The target is adenine phosphoribosyltransferase, an enzyme that recycles adenine into AMP. Its site combines an exposed strand with neighbouring loops and short helices, and the binder is an 83-residue miniprotein with two helices and two strands.

Target sequence: MDFAPYIRDIEDFPTPGVVFKDITPLLKDPSAFQKAADALLGLVGNTKIDKVVGVDSRGFIFAPMLAEKLGAGFVTVRKSRKLPYKTISQSYDLEYGTGTLEIHTDAIEKGEKVLVHDDVLATGGTAQAVCKLVEKLGGEVVQCNFLIELTFLNGAEKIKGYRKEALLQF

Starting binder: LSEEERARLRAELQRLMIRFAEKLEAKTDAGEENVFPPEMLEELREIVALARRAFAGEELSAYFAGLAGGRTFVLEIRVDPNQ

Every complex described here is a computed model, and every outcome is a prediction rather than a measurement. Mutations are always in the binder, and each round builds on the current lead, initially the starting design.

## Round 1: position 72

With T to M at position 72, the modelled interface improves, and this becomes the current lead. On the binder's second strand, threonine touched target I23 and hydrogen-bonded to D119. Methionine gives up that bond but lies against target I23, L27, D119 and L147, and its backbone pairs with I23. The longer, flexible side chain probably fills this largely nonpolar patch better.

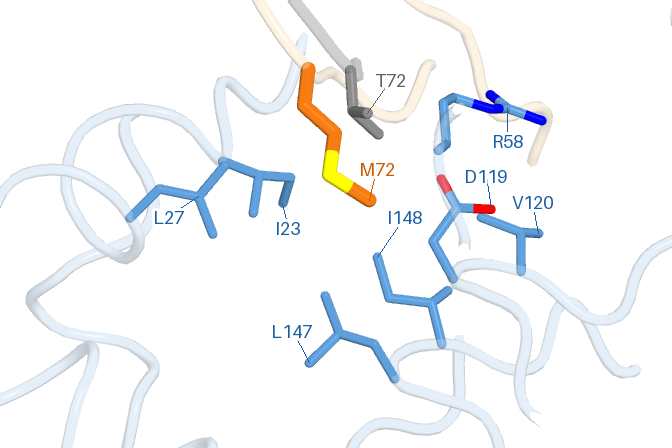
T to M at position 72 (old side chain gray, new orange), with target residues including I23, L27, D119 and L147 in blue. Throughout, dashed lines are the polar contacts of just the one model drawn; the text goes by what most predictions agree on, which may be fewer bonds.

## Round 2: positions 17 and 76

M to W at position 17 with E to F at position 76 scores far below the current lead. Tryptophan meets the same target residues as methionine, F152 and L153. Phenylalanine keeps the backbone bond to target V19 but forfeits the salt bridge to K21. Lost charge pairing or added bulk could be responsible.

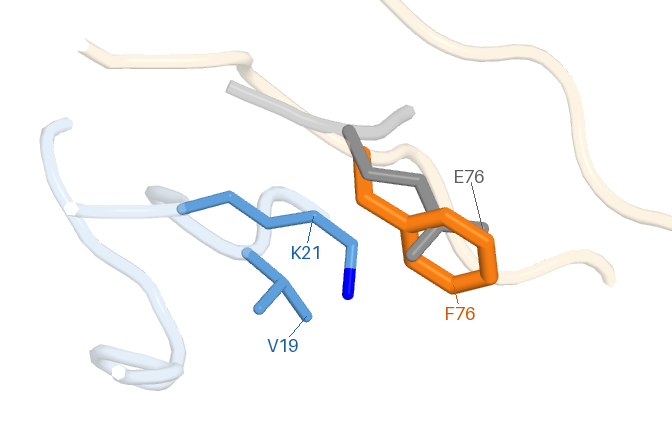
E to F at position 76, beside target V19 and K21.

## Round 3: position 62

A to L at position 62 leaves the prediction essentially unchanged and is not kept. Both side chains reach from the first strand to target F152, so extra nonpolar bulk seems tolerated but unrewarded.

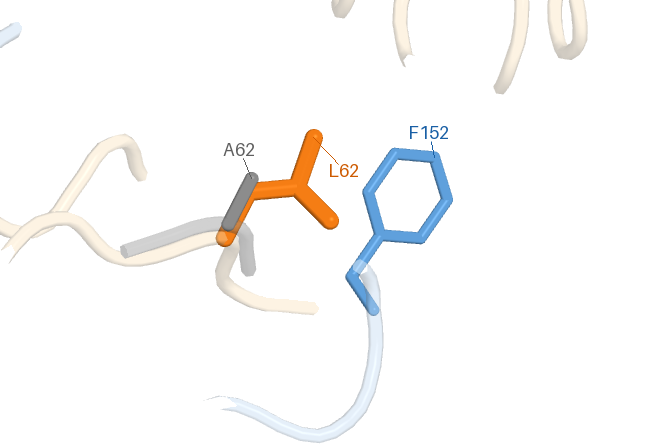
A to L at position 62, beside target F152.

## Round 4: positions 60 and 71

L to V at position 60 with R to I at position 71 comes out behind in the prediction. The shorter valine loses touch with target F152. Isoleucine only grazes target T24, whereas arginine lay against F20 and formed a salt bridge with D22. Either loss could matter.

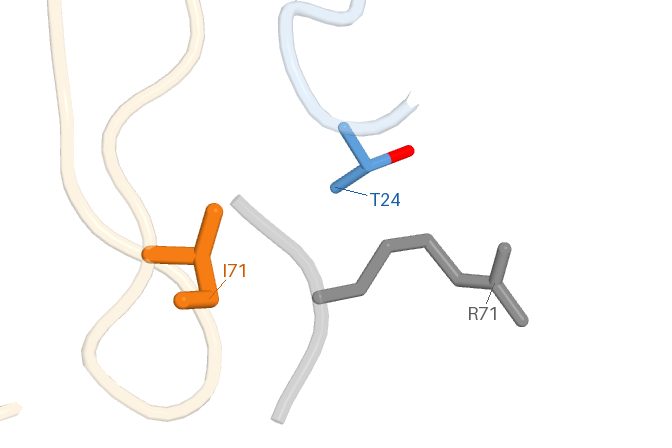
R to I at position 71 near target T24, with the old binder overlaid on the new pose.

## Round 5: position 19

R to H at position 19 scores level with the current lead, which stays. On the first helix, histidine retains arginine's contact with target Y96 and adds E95, to no evident benefit.

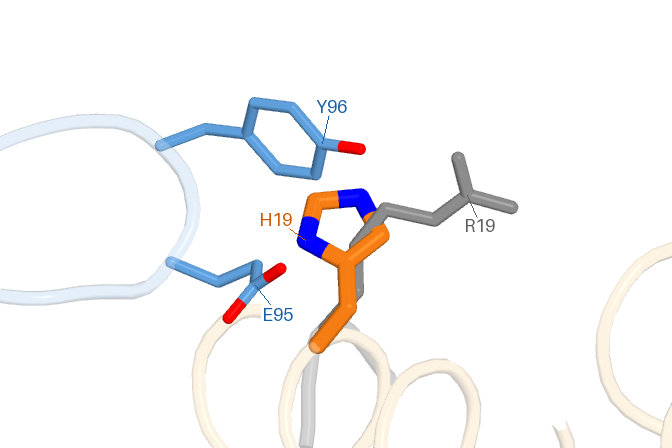
R to H at position 19, beside target E95 and Y96.

## Round 6: positions 36 and 62

F to M at position 36 with A to R at position 62 is strongly disfavored by the calculation. In the binder's loop, methionine keeps the ring's contact with target P14 but loses F20. Arginine puts a charge against target F152, plausibly a poorer match than alanine or leucine. The salt bridge from binder E25 to target K79 also disappears.

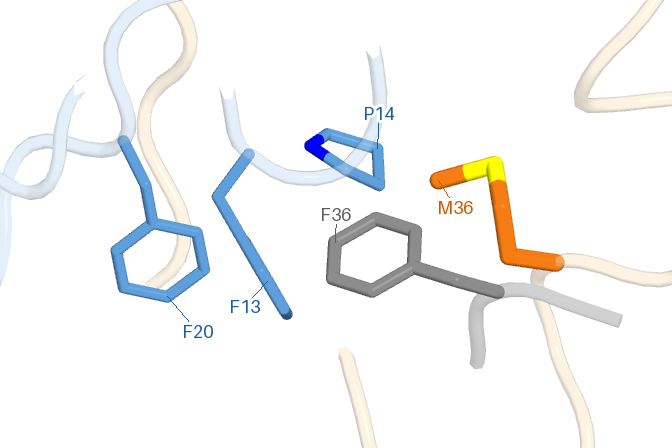
F to M at position 36, with target F13, P14 and F20.

## Round 7: positions 60 and 67

L to F at position 60 with L to A at position 67 comes out far ahead in the prediction, and both are carried forward. Phenylalanine lacks leucine's steady contact with target F152 in this model, while alanine still touches target R58. The contacts do not explain so large a gain, and neither mutation can be credited alone.

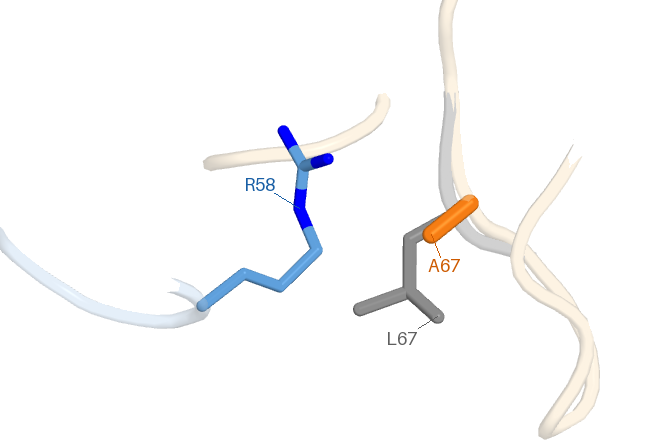
L to A at position 67, beside target R58.

## Round 8: positions 55 and 64

F to Y at position 55 with F to V at position 64 is expected to enhance affinity, and both join the current lead. Position 55, on the second helix, now brushes target F152. Position 64 shifts its faint contacts from target L150 and F152 to L150 and L153. The benefit may be indirect, since binder L13 and Q14 settle against target F152, with Q14 hydrogen-bonding to its backbone.

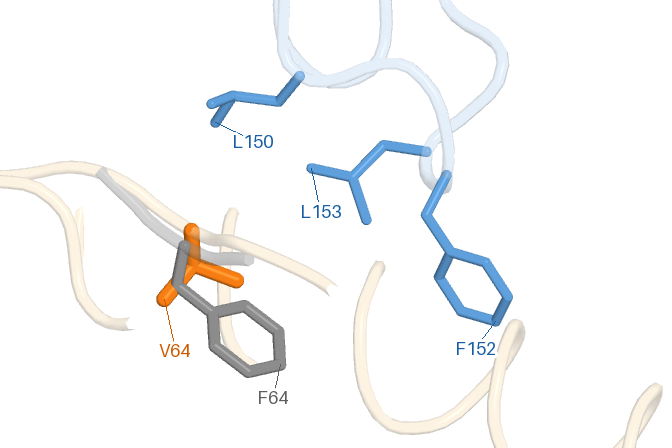
F to V at position 64, with target L150, F152 and L153.

## Round 9: position 74

After V to E at position 74, the modelled interface deteriorates. Valine nestled against target K21, I23 and F170. Glutamate keeps the backbone bond to K21 and gains a salt bridge with target R58, but packs only against F170. The new ion pair apparently cannot repay the cost of charge in nonpolar surroundings.

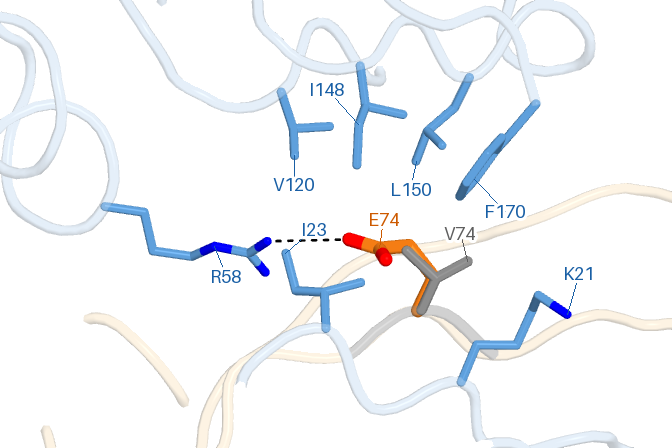
V to E at position 74, with target residues including K21, I23, R58 and F170.

## Round 10: positions 67 and 70

A to E at position 67 with G to Y at position 70 falls far behind in the prediction. Alanine touched target R58, and glycine skimmed T24. The variant cannot be placed reliably, so its contacts are unknown. Replacing glycine might strain the turn between the binder's strands.

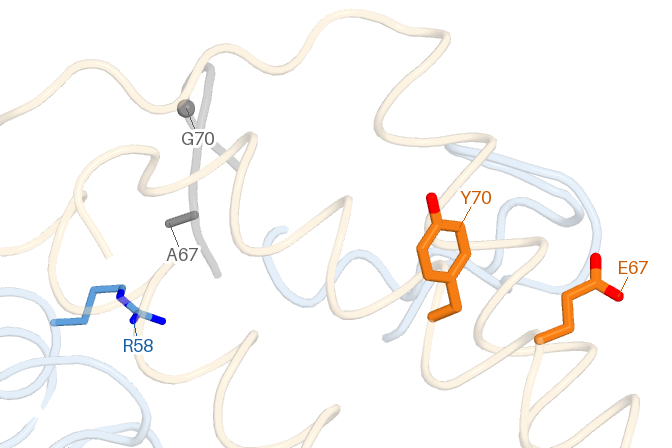
A to E at position 67 and G to Y at position 70, overlaid on the earlier pose, with target R58.

## Round 11: positions 71 and 74

R to K at position 71 with V to R at position 74 is expected to reduce affinity. Lysine loses the salt bridge to target D22 and sits near the similarly charged target R8. Arginine trades target I23 for I148 and, like glutamate earlier, may be too polar for this spot.

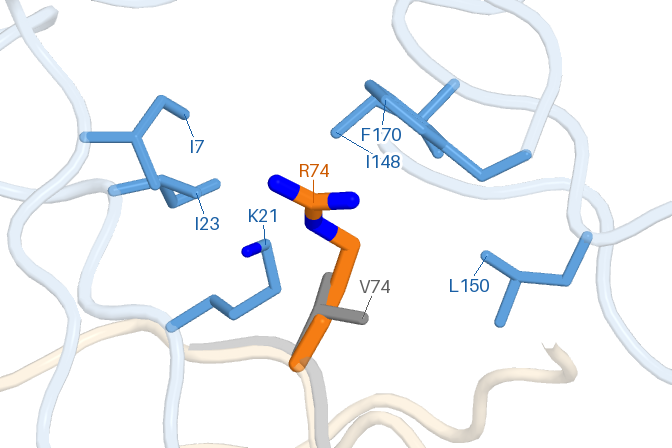
V to R at position 74, with target residues including K21, I23, I148 and F170.

## Round 12: positions 18 and 74

I to R at position 18 with V to I at position 74 makes little difference to the calculation, and neither is kept. Arginine still touches target T123 and gains a salt bridge to E95, but approaches the positive K158. Isoleucine preserves valine's contacts and adds target I148. Extra contacts need not make a better design.

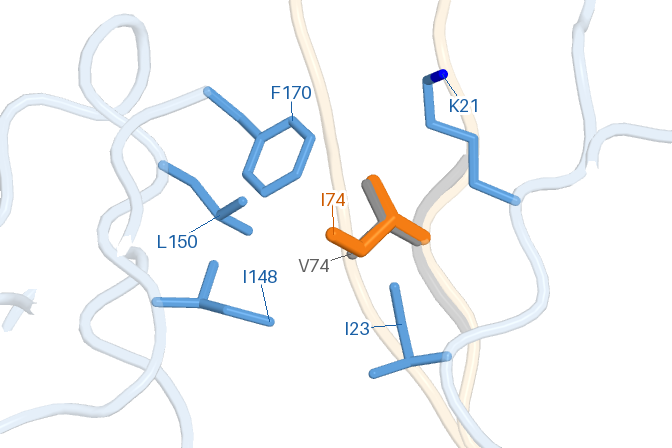
V to I at position 74, with target K21, I23, I148, L150 and F170.

## Round 13: positions 44 and 72

With L to R at position 44 and M to S at position 72, the modelled interface deteriorates sharply. The binder shifts, and arginine abandons leucine's contacts with target P14 and T15, bonding instead to the G17 backbone. Serine touches only target R58, losing methionine's packing and backbone pairing. Removing nonpolar anchors probably unseats the binder.

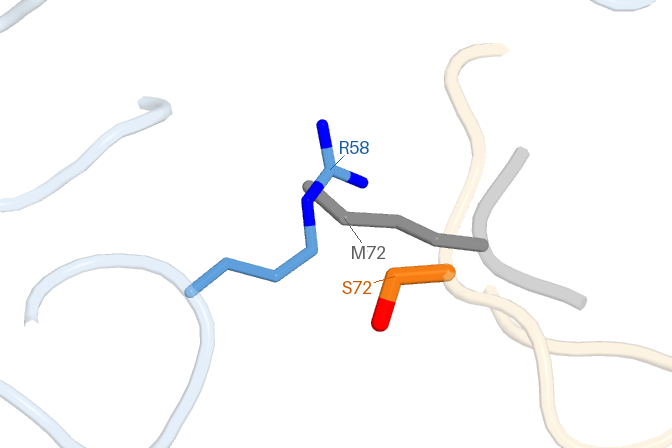
M to S at position 72 near target R58, with the old binder overlaid on the new pose.

## Round 14: positions 14 and 76

Q to M at position 14 with E to D at position 76 ties in the prediction, so the current lead stays. Methionine remains against target F152 without glutamine's hydrogen bond. Aspartate keeps the backbone bond to target V19 but loses the K21 salt bridge, suggesting that losing this bridge does not alone explain round 2.

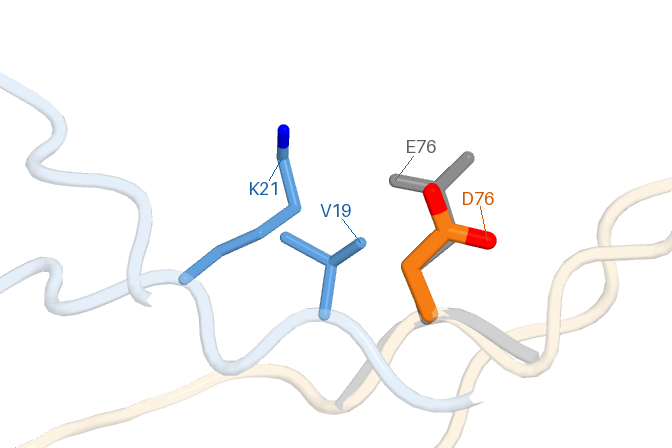
E to D at position 76, beside target V19 and K21.

## Round 15: position 66

G to E at position 66 scores far below the current lead. Glutamate forms a salt bridge with target R58, which glycine hardly reached, but binder R71 loses its bridge to target D22 and binder M72 its bonds to target T24. A side chain here may disturb the neighbouring strand.

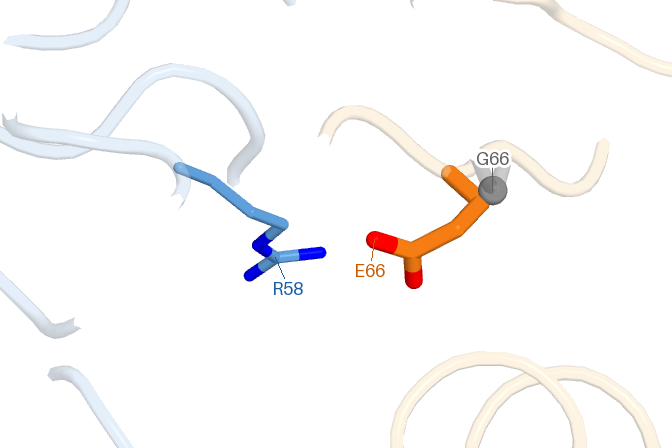
G to E at position 66, beside target R58.

## Round 16: positions 71 and 82

R to K at position 71 with N to R at position 82 is neutral in the calculation and is set aside. Lysine loses target F20 but this time keeps the D22 salt bridge, while position 82 has no lasting contact either way. This points toward position 74 as the problem in round 11.

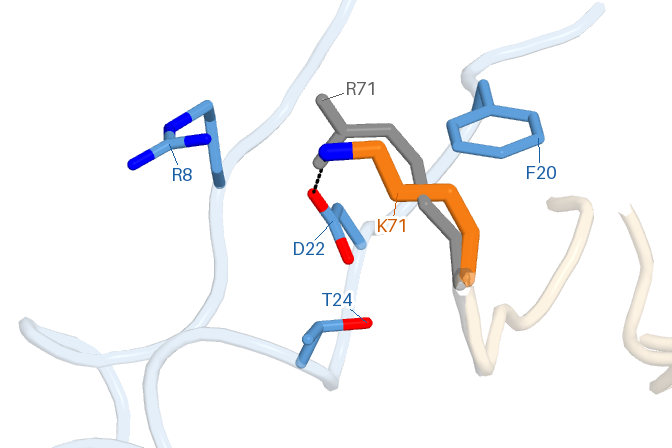
R to K at position 71, with target R8, F20, D22 and T24.

## Round 17: position 19

R to K at position 19 leaves predicted affinity about the same and is not adopted. Lysine keeps contact with target E95 and lets go of Y96, suggesting a permissive position.

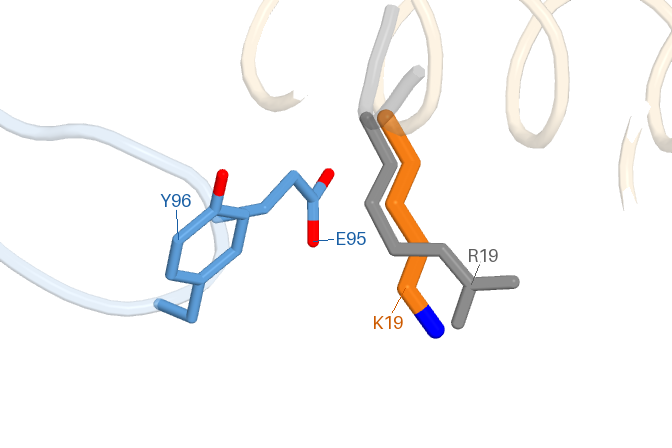
R to K at position 19, beside target E95 and Y96.

## What the predictions favor

The best design is the one from round 8, carrying Y55, F60, V64, A67 and M72. It scores far above the start, and its interface is modelled with confidence.

Final binder: LSEEERARLRAELQRLMIRFAEKLEAKTDAGEENVFPPEMLEELREIVALARRAYAGEEFSAYVAGAAGGRMFVLEIRVDPNQ

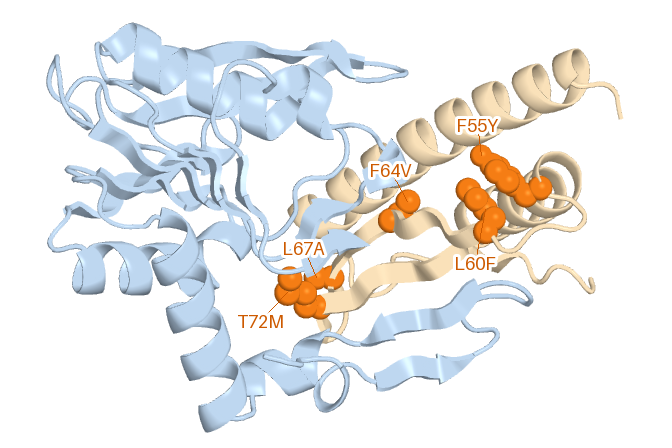
The final complex, with the target pale blue, the binder pale orange and side chains that differ from the start as orange spheres.

The predictions favor a binder whose second strand pairs with the target backbone from G17 to T24. That strand does best with a long nonpolar side chain at 72, valine or isoleucine at 74, a positive residue at 71 facing target D22, and possibly an acidic one at 76.

Around it, binder L13, Q14, M17, F60 and A62 gather on target F152 in the final model, while binder F36, L41 and L44 cover target P14. F60 with A67, and Y55 with V64, are supported only as pairs.

The calculation disfavors charge at 74 and glutamate in place of G66, even when a salt bridge results. Charges at 44, 62 and 67 also look risky, though each is tested only alongside another mutation. Overall, the predictions favor preserving strand pairing and nonpolar packing over adding ion pairs.